Scientist: What surface of the target is this nanobody meant to cover?

Colleague: A mostly helical face of FliT, a flagellar protein from a Rhodospirillales bacterium, where hydrophobic and charged side chains mix. Every structure and binding change we discuss is a model's prediction, not a measurement.

Scientist: The target is: MLTDLYAQLTRLHGDLQKLVAAPCRDDDAAQLFARIAAIERKIVTFPPETIDDAIIKLQMLRMEAGGDLPDWQRQMLGQVVSVLKREAGSRQPAAT

The starting binder is: EVQLVESGGGLVQTGDSLRLSCAASGSTFGISYMAWFRQAPGKQRELVARVSRDGDPGYADFAKVRFTISRDTAKQTVYLQMSSLRPEDTAVYYCAVLRFAAEYWGQGTQVTVSS

Here is the predicted structure of the unmutated complex.
């Protein structure tokens, strides 16, 4: 599921960032590069099936552009993501 | 596709300095990290330093005092300034790049530090 892959990706990026503040095993950093790249390949190729999957794809595109997006483009993407998050919540009925 | 070319290695004496360079070319959009690794004969490859797309550096403990990583975004080039070199720094130094959905490695440049 794309949601689980995106959570793993977010955690691995955090682990890689922590190398600035704390010691880390050297082979762990090389493994993080490979793990991040592999998860990103899965997210790119796996078709979205739910609104949550579509949100993940949009958030990945926004993150890949980073700070290069003009403020108006970031604002527009954020507005779209916010609407999709509300629609995903309203479309998930209570579990039977 | 990203191509990586390392340069700046060589034979030096204990106490010397060297500056390694790694130029990235090709499809360089989406590079999140650039890094230097090293591998001595018979040992595991180990991280020396890495720099994020925002320019934030990180170092292995052995490198924190003597080495400086920097990045020239306009040239898509990462540098490793090595100072106070010791014989235990002798290794092949590899440039690595994490680009979206892929990792890339250079061919390596030899650094040899004699006593």
């Amino acid at each position: 599921m794309l949601t689980d892959l995106y959570a793993q990706l977010t955690r691995l990026h955090g682990d890689l960032q922590k190398l600035v503040a704390a010691p880390c095993r050297d082979d762990d950093a090389a493994q993080l590069f490979a793990r991040i790249a592999a998860i990103e390949r899965k997210i790119v190729t796996f078709p979205p099936e739910t609104i949550d999957d579509a949100i993940i794809k949009l958030q990945m595109l926004r993150m890949e552009a980073g700070g290069d997006l003009p403020d108006w483009q970031r604002q527009m993407l954020g507005q779209v993501v916010s609407v999709l998050k509300r629609e995903a919540g309203s479309r998930q009925p209570a579990a039977t | 596709e990203v191509q990586l070319v390392e340069s700046g290695g060589g034979l030096v004496q204990t106490g010397d300095s060297l500056r390694l360079s790694c130029a990235a070319s090709g499809s360089t959009f989406g590079i999140s990290y650039m890094a230097w690794f090293r591998q001595a004969p018979g040992k595991q490859r180990e991280l020396v330093a890495r720099v994020s797309r925002d320019g934030d550096p990180g170092y292995a403990d052995f490198a924190k005092v003597r080495f400086t990583i920097s990045r020239d975004t306009a040239k898509q080039t990462v540098y490793l300034q090595m100072s106070s070199l010791r014989p235990e720094d002798t290794a092949v130094y590899y440039c690595a790049v994490l680009r979206f959905a892929a990792e890339y490695w250079g061919q390596g440049t030899q650094v040899t530090v004699s006593s």

Numbering runs sequentially along each chain, not by an antibody scheme. Is Y33Q, in the binder's CDR1, expected to keep, gain or lose binding?

Colleague: Likely to lose it. Neither the start nor this variant settles into a reliable pose, so contacts cannot say why.

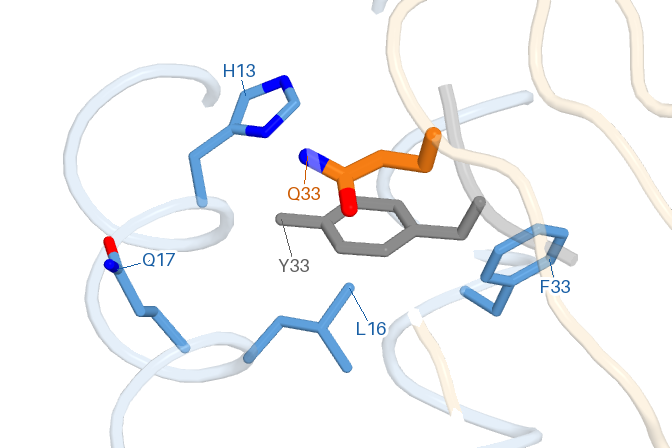
Y33Q near target L16, Q17 and F33, with the old side chain gray, the new one orange and target residues blue. Only one of the repeated predictions is pictured each time, with dashes for its possible hydrogen bonds; the description keeps to bonds found in a majority of the models.

Scientist: Could Y33F, which keeps the ring, give a tighter hold?

Colleague: No, a looser hold is predicted, again with an uncertain pose. The tyrosine's hydroxyl may matter, since nothing else is removed.

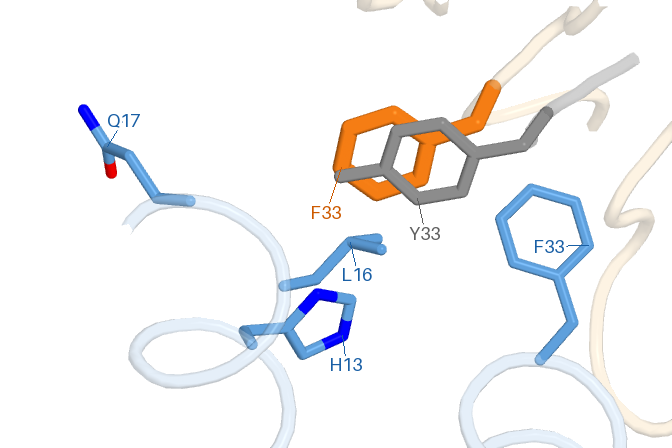
Y33F near target H13, L16, Q17 and F33.

Scientist: Might A101M, at a CDR3 alanine with no established contacts, bind more poorly?

Colleague: No, it should bind better, and it becomes the incumbent. A pose emerges in which M101 lies against target E40, R41 and V44, with backbone hydrogen bonds involving E40 and R41. Methionine's long, flexible chain probably covers the valine and the hydrocarbon stems of the charged residues, which alanine could hardly reach.

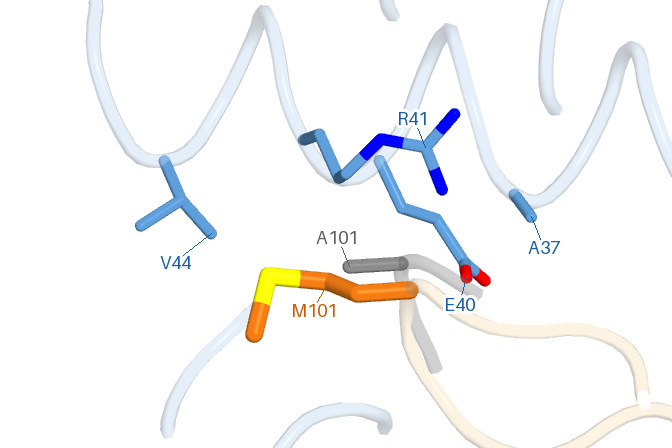
A101M beside target E40, R41 and V44.

Scientist: P57 in CDR2 makes no lasting contact with the target. What does P57L do to binding strength?

Colleague: Predicted strength decreases, so P57 stays. Leucine finds no consistent partner either, leaving the loss unexplained by contacts.

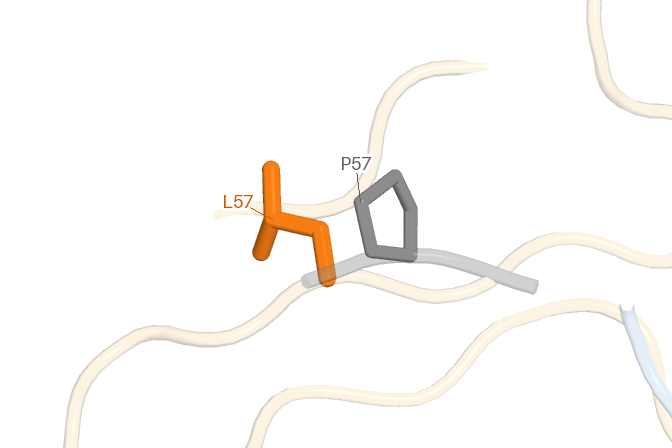
P57L, with no target residue close enough to draw.

Scientist: The binder's Y59 only grazes target L19. Should Y59T keep, gain or lose binding?

Colleague: Likely to keep it, and the incumbent stands. Threonine grazes L19 too, suggesting the ring contributes little.

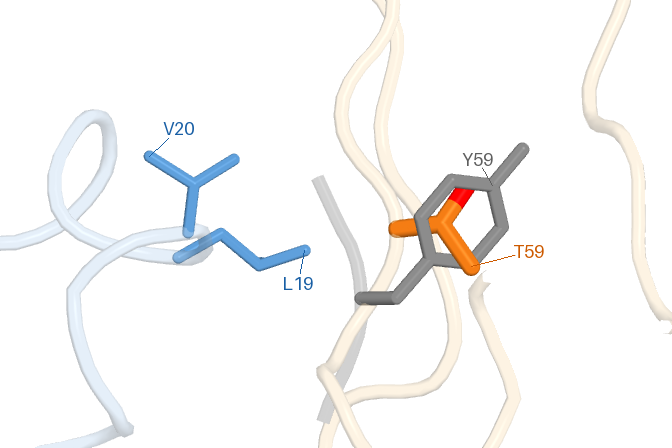
Y59T near target L19 and V20.

Scientist: Now Y33H, G58W, R99M and F100M together. Y33 rests on target L16 and F33 and hydrogen-bonds to Q17. G58 has no steady partner, R99 brushes E40, and F100 lies against E40, V44, M60, E64 and A65. Could these tighten the hold?

Colleague: No, the predicted hold is far looser, with no dependable pose. Losing two well-seated aromatic rings is a plausible cause, though the changes cannot be separated.

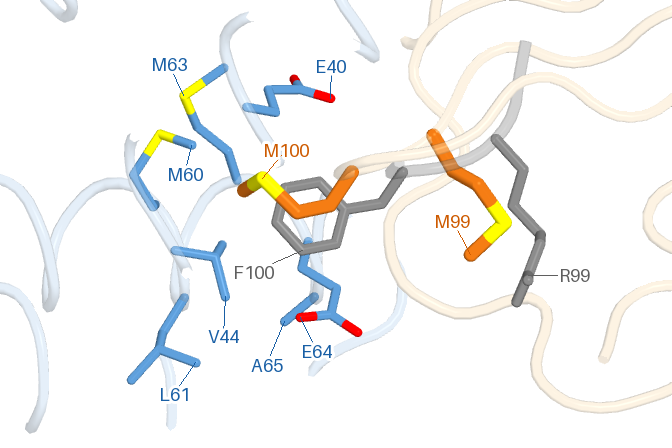
F100M and R99M near target E40, V44, M60 and E64.

Scientist: Next come G30E, R50Y, D56E and F100R. G30 skims target D68 and D56 skims Q17, while R50 leans on Q17 and hydrogen-bonds to the backbone of L16 and Q17. F100 fills its patch around M60. Might binding be poorer?

Colleague: Yes, much poorer binding is expected, and the pose becomes uncertain. Arginine at 100 may suit V44 and M60 badly despite the nearby glutamates, but the other changes could contribute.

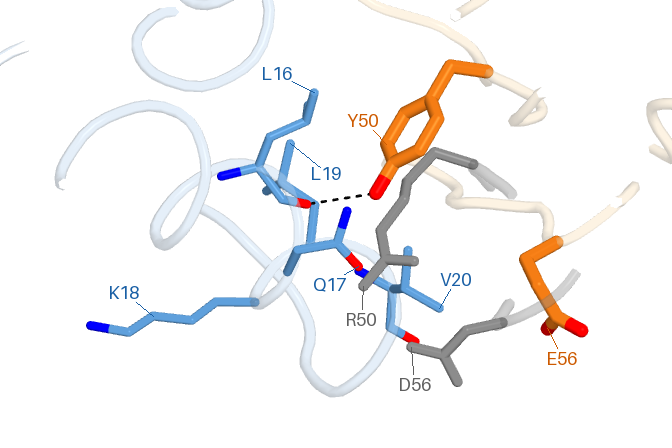
R50Y and D56E near target L16, Q17, L19 and V20.

Scientist: What is the effect of A35P, G58R, L98K and F100S? The binder's A35 touches target F33, L98 touches F33 and I36, G58 is free, and F100 covers V44 and M60.

Colleague: Predicted strength falls sharply, and no clear pose remains. Lysine brings charge to a hydrophobic patch, serine removes a large ring, and proline may distort the backbone. Any of these might be responsible.

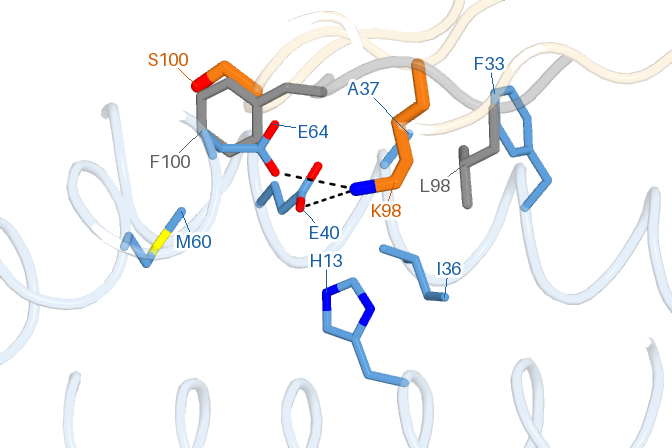
L98K and F100S near target F33, I36, E40 and M60.

Scientist: E103 in CDR3 sits against target F33 and A34, hydrogen-bonding to the A34 backbone. Does E103L keep, gain or lose binding?

Colleague: It is likely to keep it, so the incumbent is unchanged. Leucine touches the same residues without the hydrogen bond. The binder's F37 gains contact with target F33 as its A96 loses it. Hydrophobic packing perhaps offsets the missing bond.

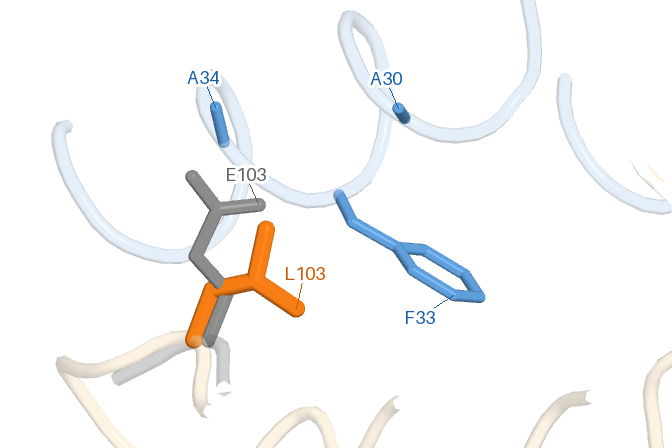
E103L beside target A30, F33 and A34.

Scientist: Could G30S, Y33G, G58A and R99K give a tighter hold? Of the old residues, Y33 is well engaged, at target L16, Q17 and F33, while the others touch lightly or not at all.

Colleague: No, a much looser hold is predicted, without a trustworthy pose. Stripping away the tyrosine side chain is the natural suspect, though it is not isolated here.

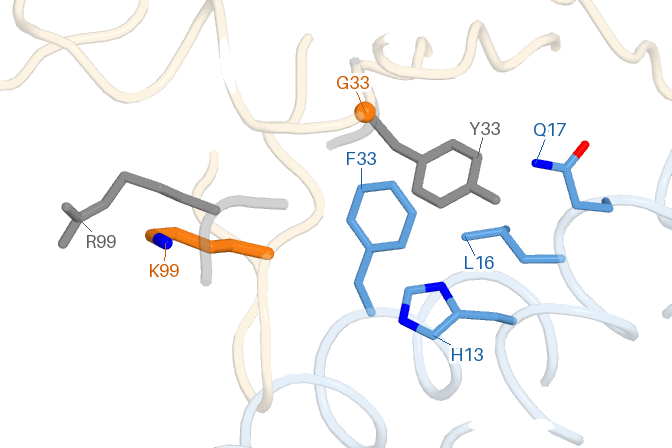
Y33G and R99K laid onto the earlier design's pose, with target L16, Q17 and F33.

Scientist: Consider G58I, Y59F, M101E and E103S. G58 is free and Y59 grazes target L19, while M101 covers E40, R41 and V44, and E103 meets F33 and A34. Might this variant bind more poorly?

Colleague: Yes, it should bind far more poorly, and its placement is unclear. Glutamate at 101 could pair with R41, but it would also face E40 and cover V44 badly. That may be part of the loss.

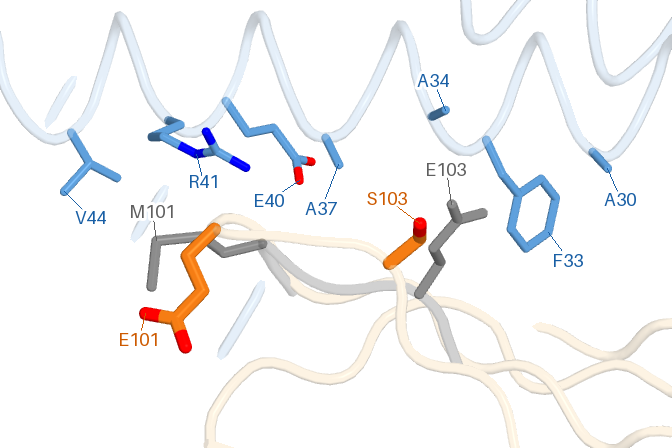
M101E and E103S near target F33, A34, E40, R41 and V44.

Scientist: How do G30D and Y33F affect strength? G30 lies at the edge of target D68, and Y33 has its packing and its bond to Q17.

Colleague: Computed strength decreases, and the pose is no longer reliable. Phenylalanine cannot make that bond, and aspartate may repel D68. The result agrees with Y33F alone.

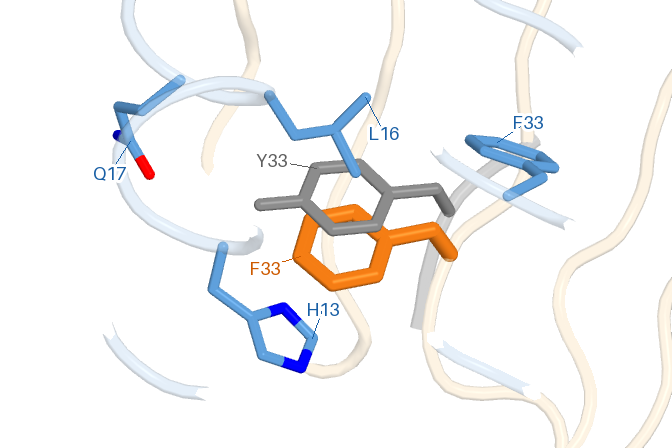
Y33F near target L16, Q17 and F33.

Scientist: Take R50M, R99I, F100W and A102R. R50 bonds to the target backbone at L16 and Q17, R99 brushes E40, F100 sits by V44 and M60, and A102 just reaches A37 and R41. Is binding kept, gained or lost?

Colleague: Likely lost, with no settled pose. Tryptophan may be too bulky, or the new arginine may be repelled by R41. The variant cannot distinguish these possibilities.

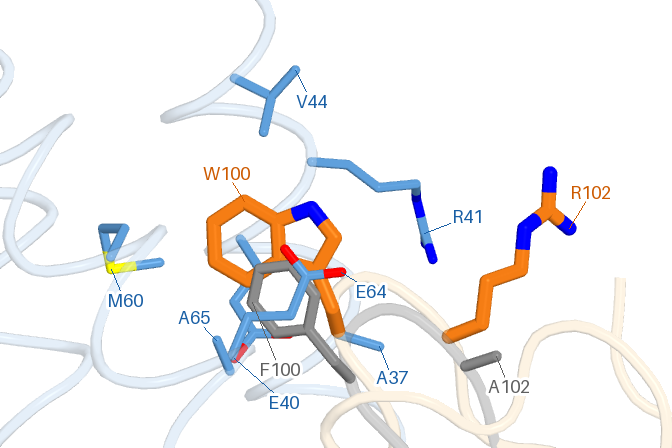
F100W and A102R near target A37, R41, V44 and M60.

Scientist: Could F29R, R50L, Y59T and A102G tighten the hold? F29 rests on target D68, R50 has those backbone bonds, Y59 grazes L19, and A102 just reaches A37 and R41.

Colleague: Yes, a tighter hold is predicted, making this the incumbent. R29 meets E64 and A65 and forms a salt bridge with E64. L50 gives up the backbone bonds and nestles against L19, V20 and P23. T59 skims P23, and G102 still skims A37 and R41.

Elsewhere, the binder's Y33 reaches V20 and its A96 leaves target F33. Its E46 forms a salt bridge with target R25, although its R38 also nears that like charge. Better charge pairing and hydrophobic fit probably help, but no single change can take the credit.

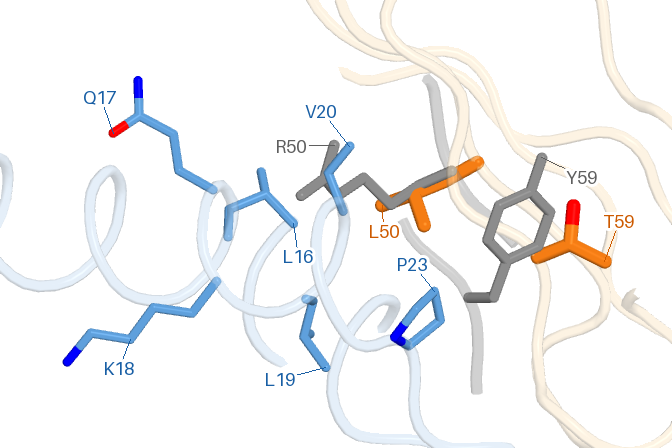
R50L and Y59T near target Q17, L19, V20 and P23.

Scientist: Might L98V with F100L bind more poorly? L98 contacts target F33 and I36, and F100 contacts E40, V44, M60 and E64.

Colleague: Yes, far poorer binding is expected, with no convincing pose. Both replacements are hydrophobic but smaller, so size and shape seem to matter at one or both positions.

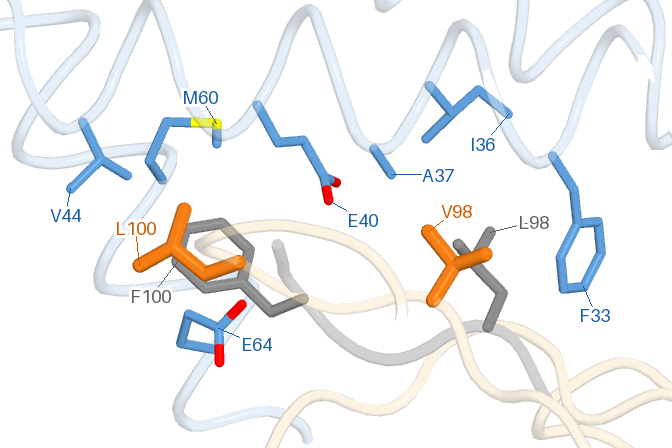
F100L and L98V near target F33, I36, V44 and M60.

Scientist: What do P57L and E103L do together? In the incumbent, P57 brushes target V20, and E103 lies on F33 and A34.

Colleague: Predicted strength increases, and both are carried forward. L57 still only brushes V20, and L103 keeps the contacts with F33 and A34. The binder's F37 and L50 now also reach target F33, plausibly enclosing its ring more fully. Singly, on the earlier incumbent, P57L was worse and E103L neutral, so either the pairing or the new background seems to matter.

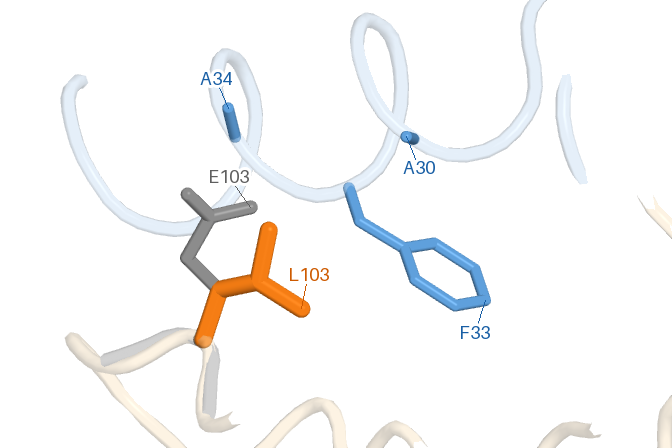
E103L beside target A30, F33 and A34.

Scientist: Which design is best overall?

Colleague: That last variant, carrying F29R, R50L, P57L, Y59T, A101M, A102G and E103L. It is predicted to bind far better than the start, with moderate confidence in the interface.

Its sequence is: EVQLVESGGGLVQTGDSLRLSCAASGSTRGISYMAWFRQAPGKQRELVALVSRDGDLGTADFAKVRFTISRDTAKQTVYLQMSSLRPEDTAVYYCAVLRFMGLYWGQGTQVTVSS

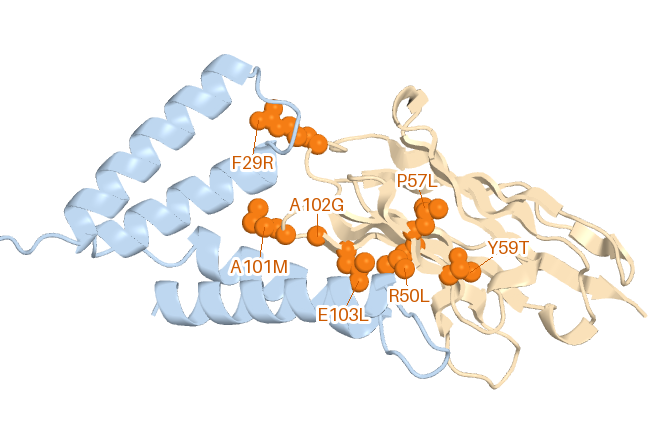
The final complex, with the target pale blue, the binder pale orange and the changed side chains as orange spheres.

Scientist: What does this target want from a binder?

Colleague: The predictions favor a hydrophobic surround for target F33, supplied by the binder's Y33, A35, F37, L50, L98 and L103. Y33 and L50 also cover V20, while framework L47 and W105 meet A29 and A30. On the neighboring patch, they favor phenylalanine at 100 against V44 and M60, and methionine at 101 across E40, R41 and V44. Methionine is the only gain traced to a single change. At the edges, opposite charges pair: binder R29 with target E64, and binder E46 with target R25.

They argue against replacing Y33, even with phenylalanine. They also discourage shrinking L98 or F100, or putting charge at 98, 100 or 101, though those warnings rest on variants with several changes at once.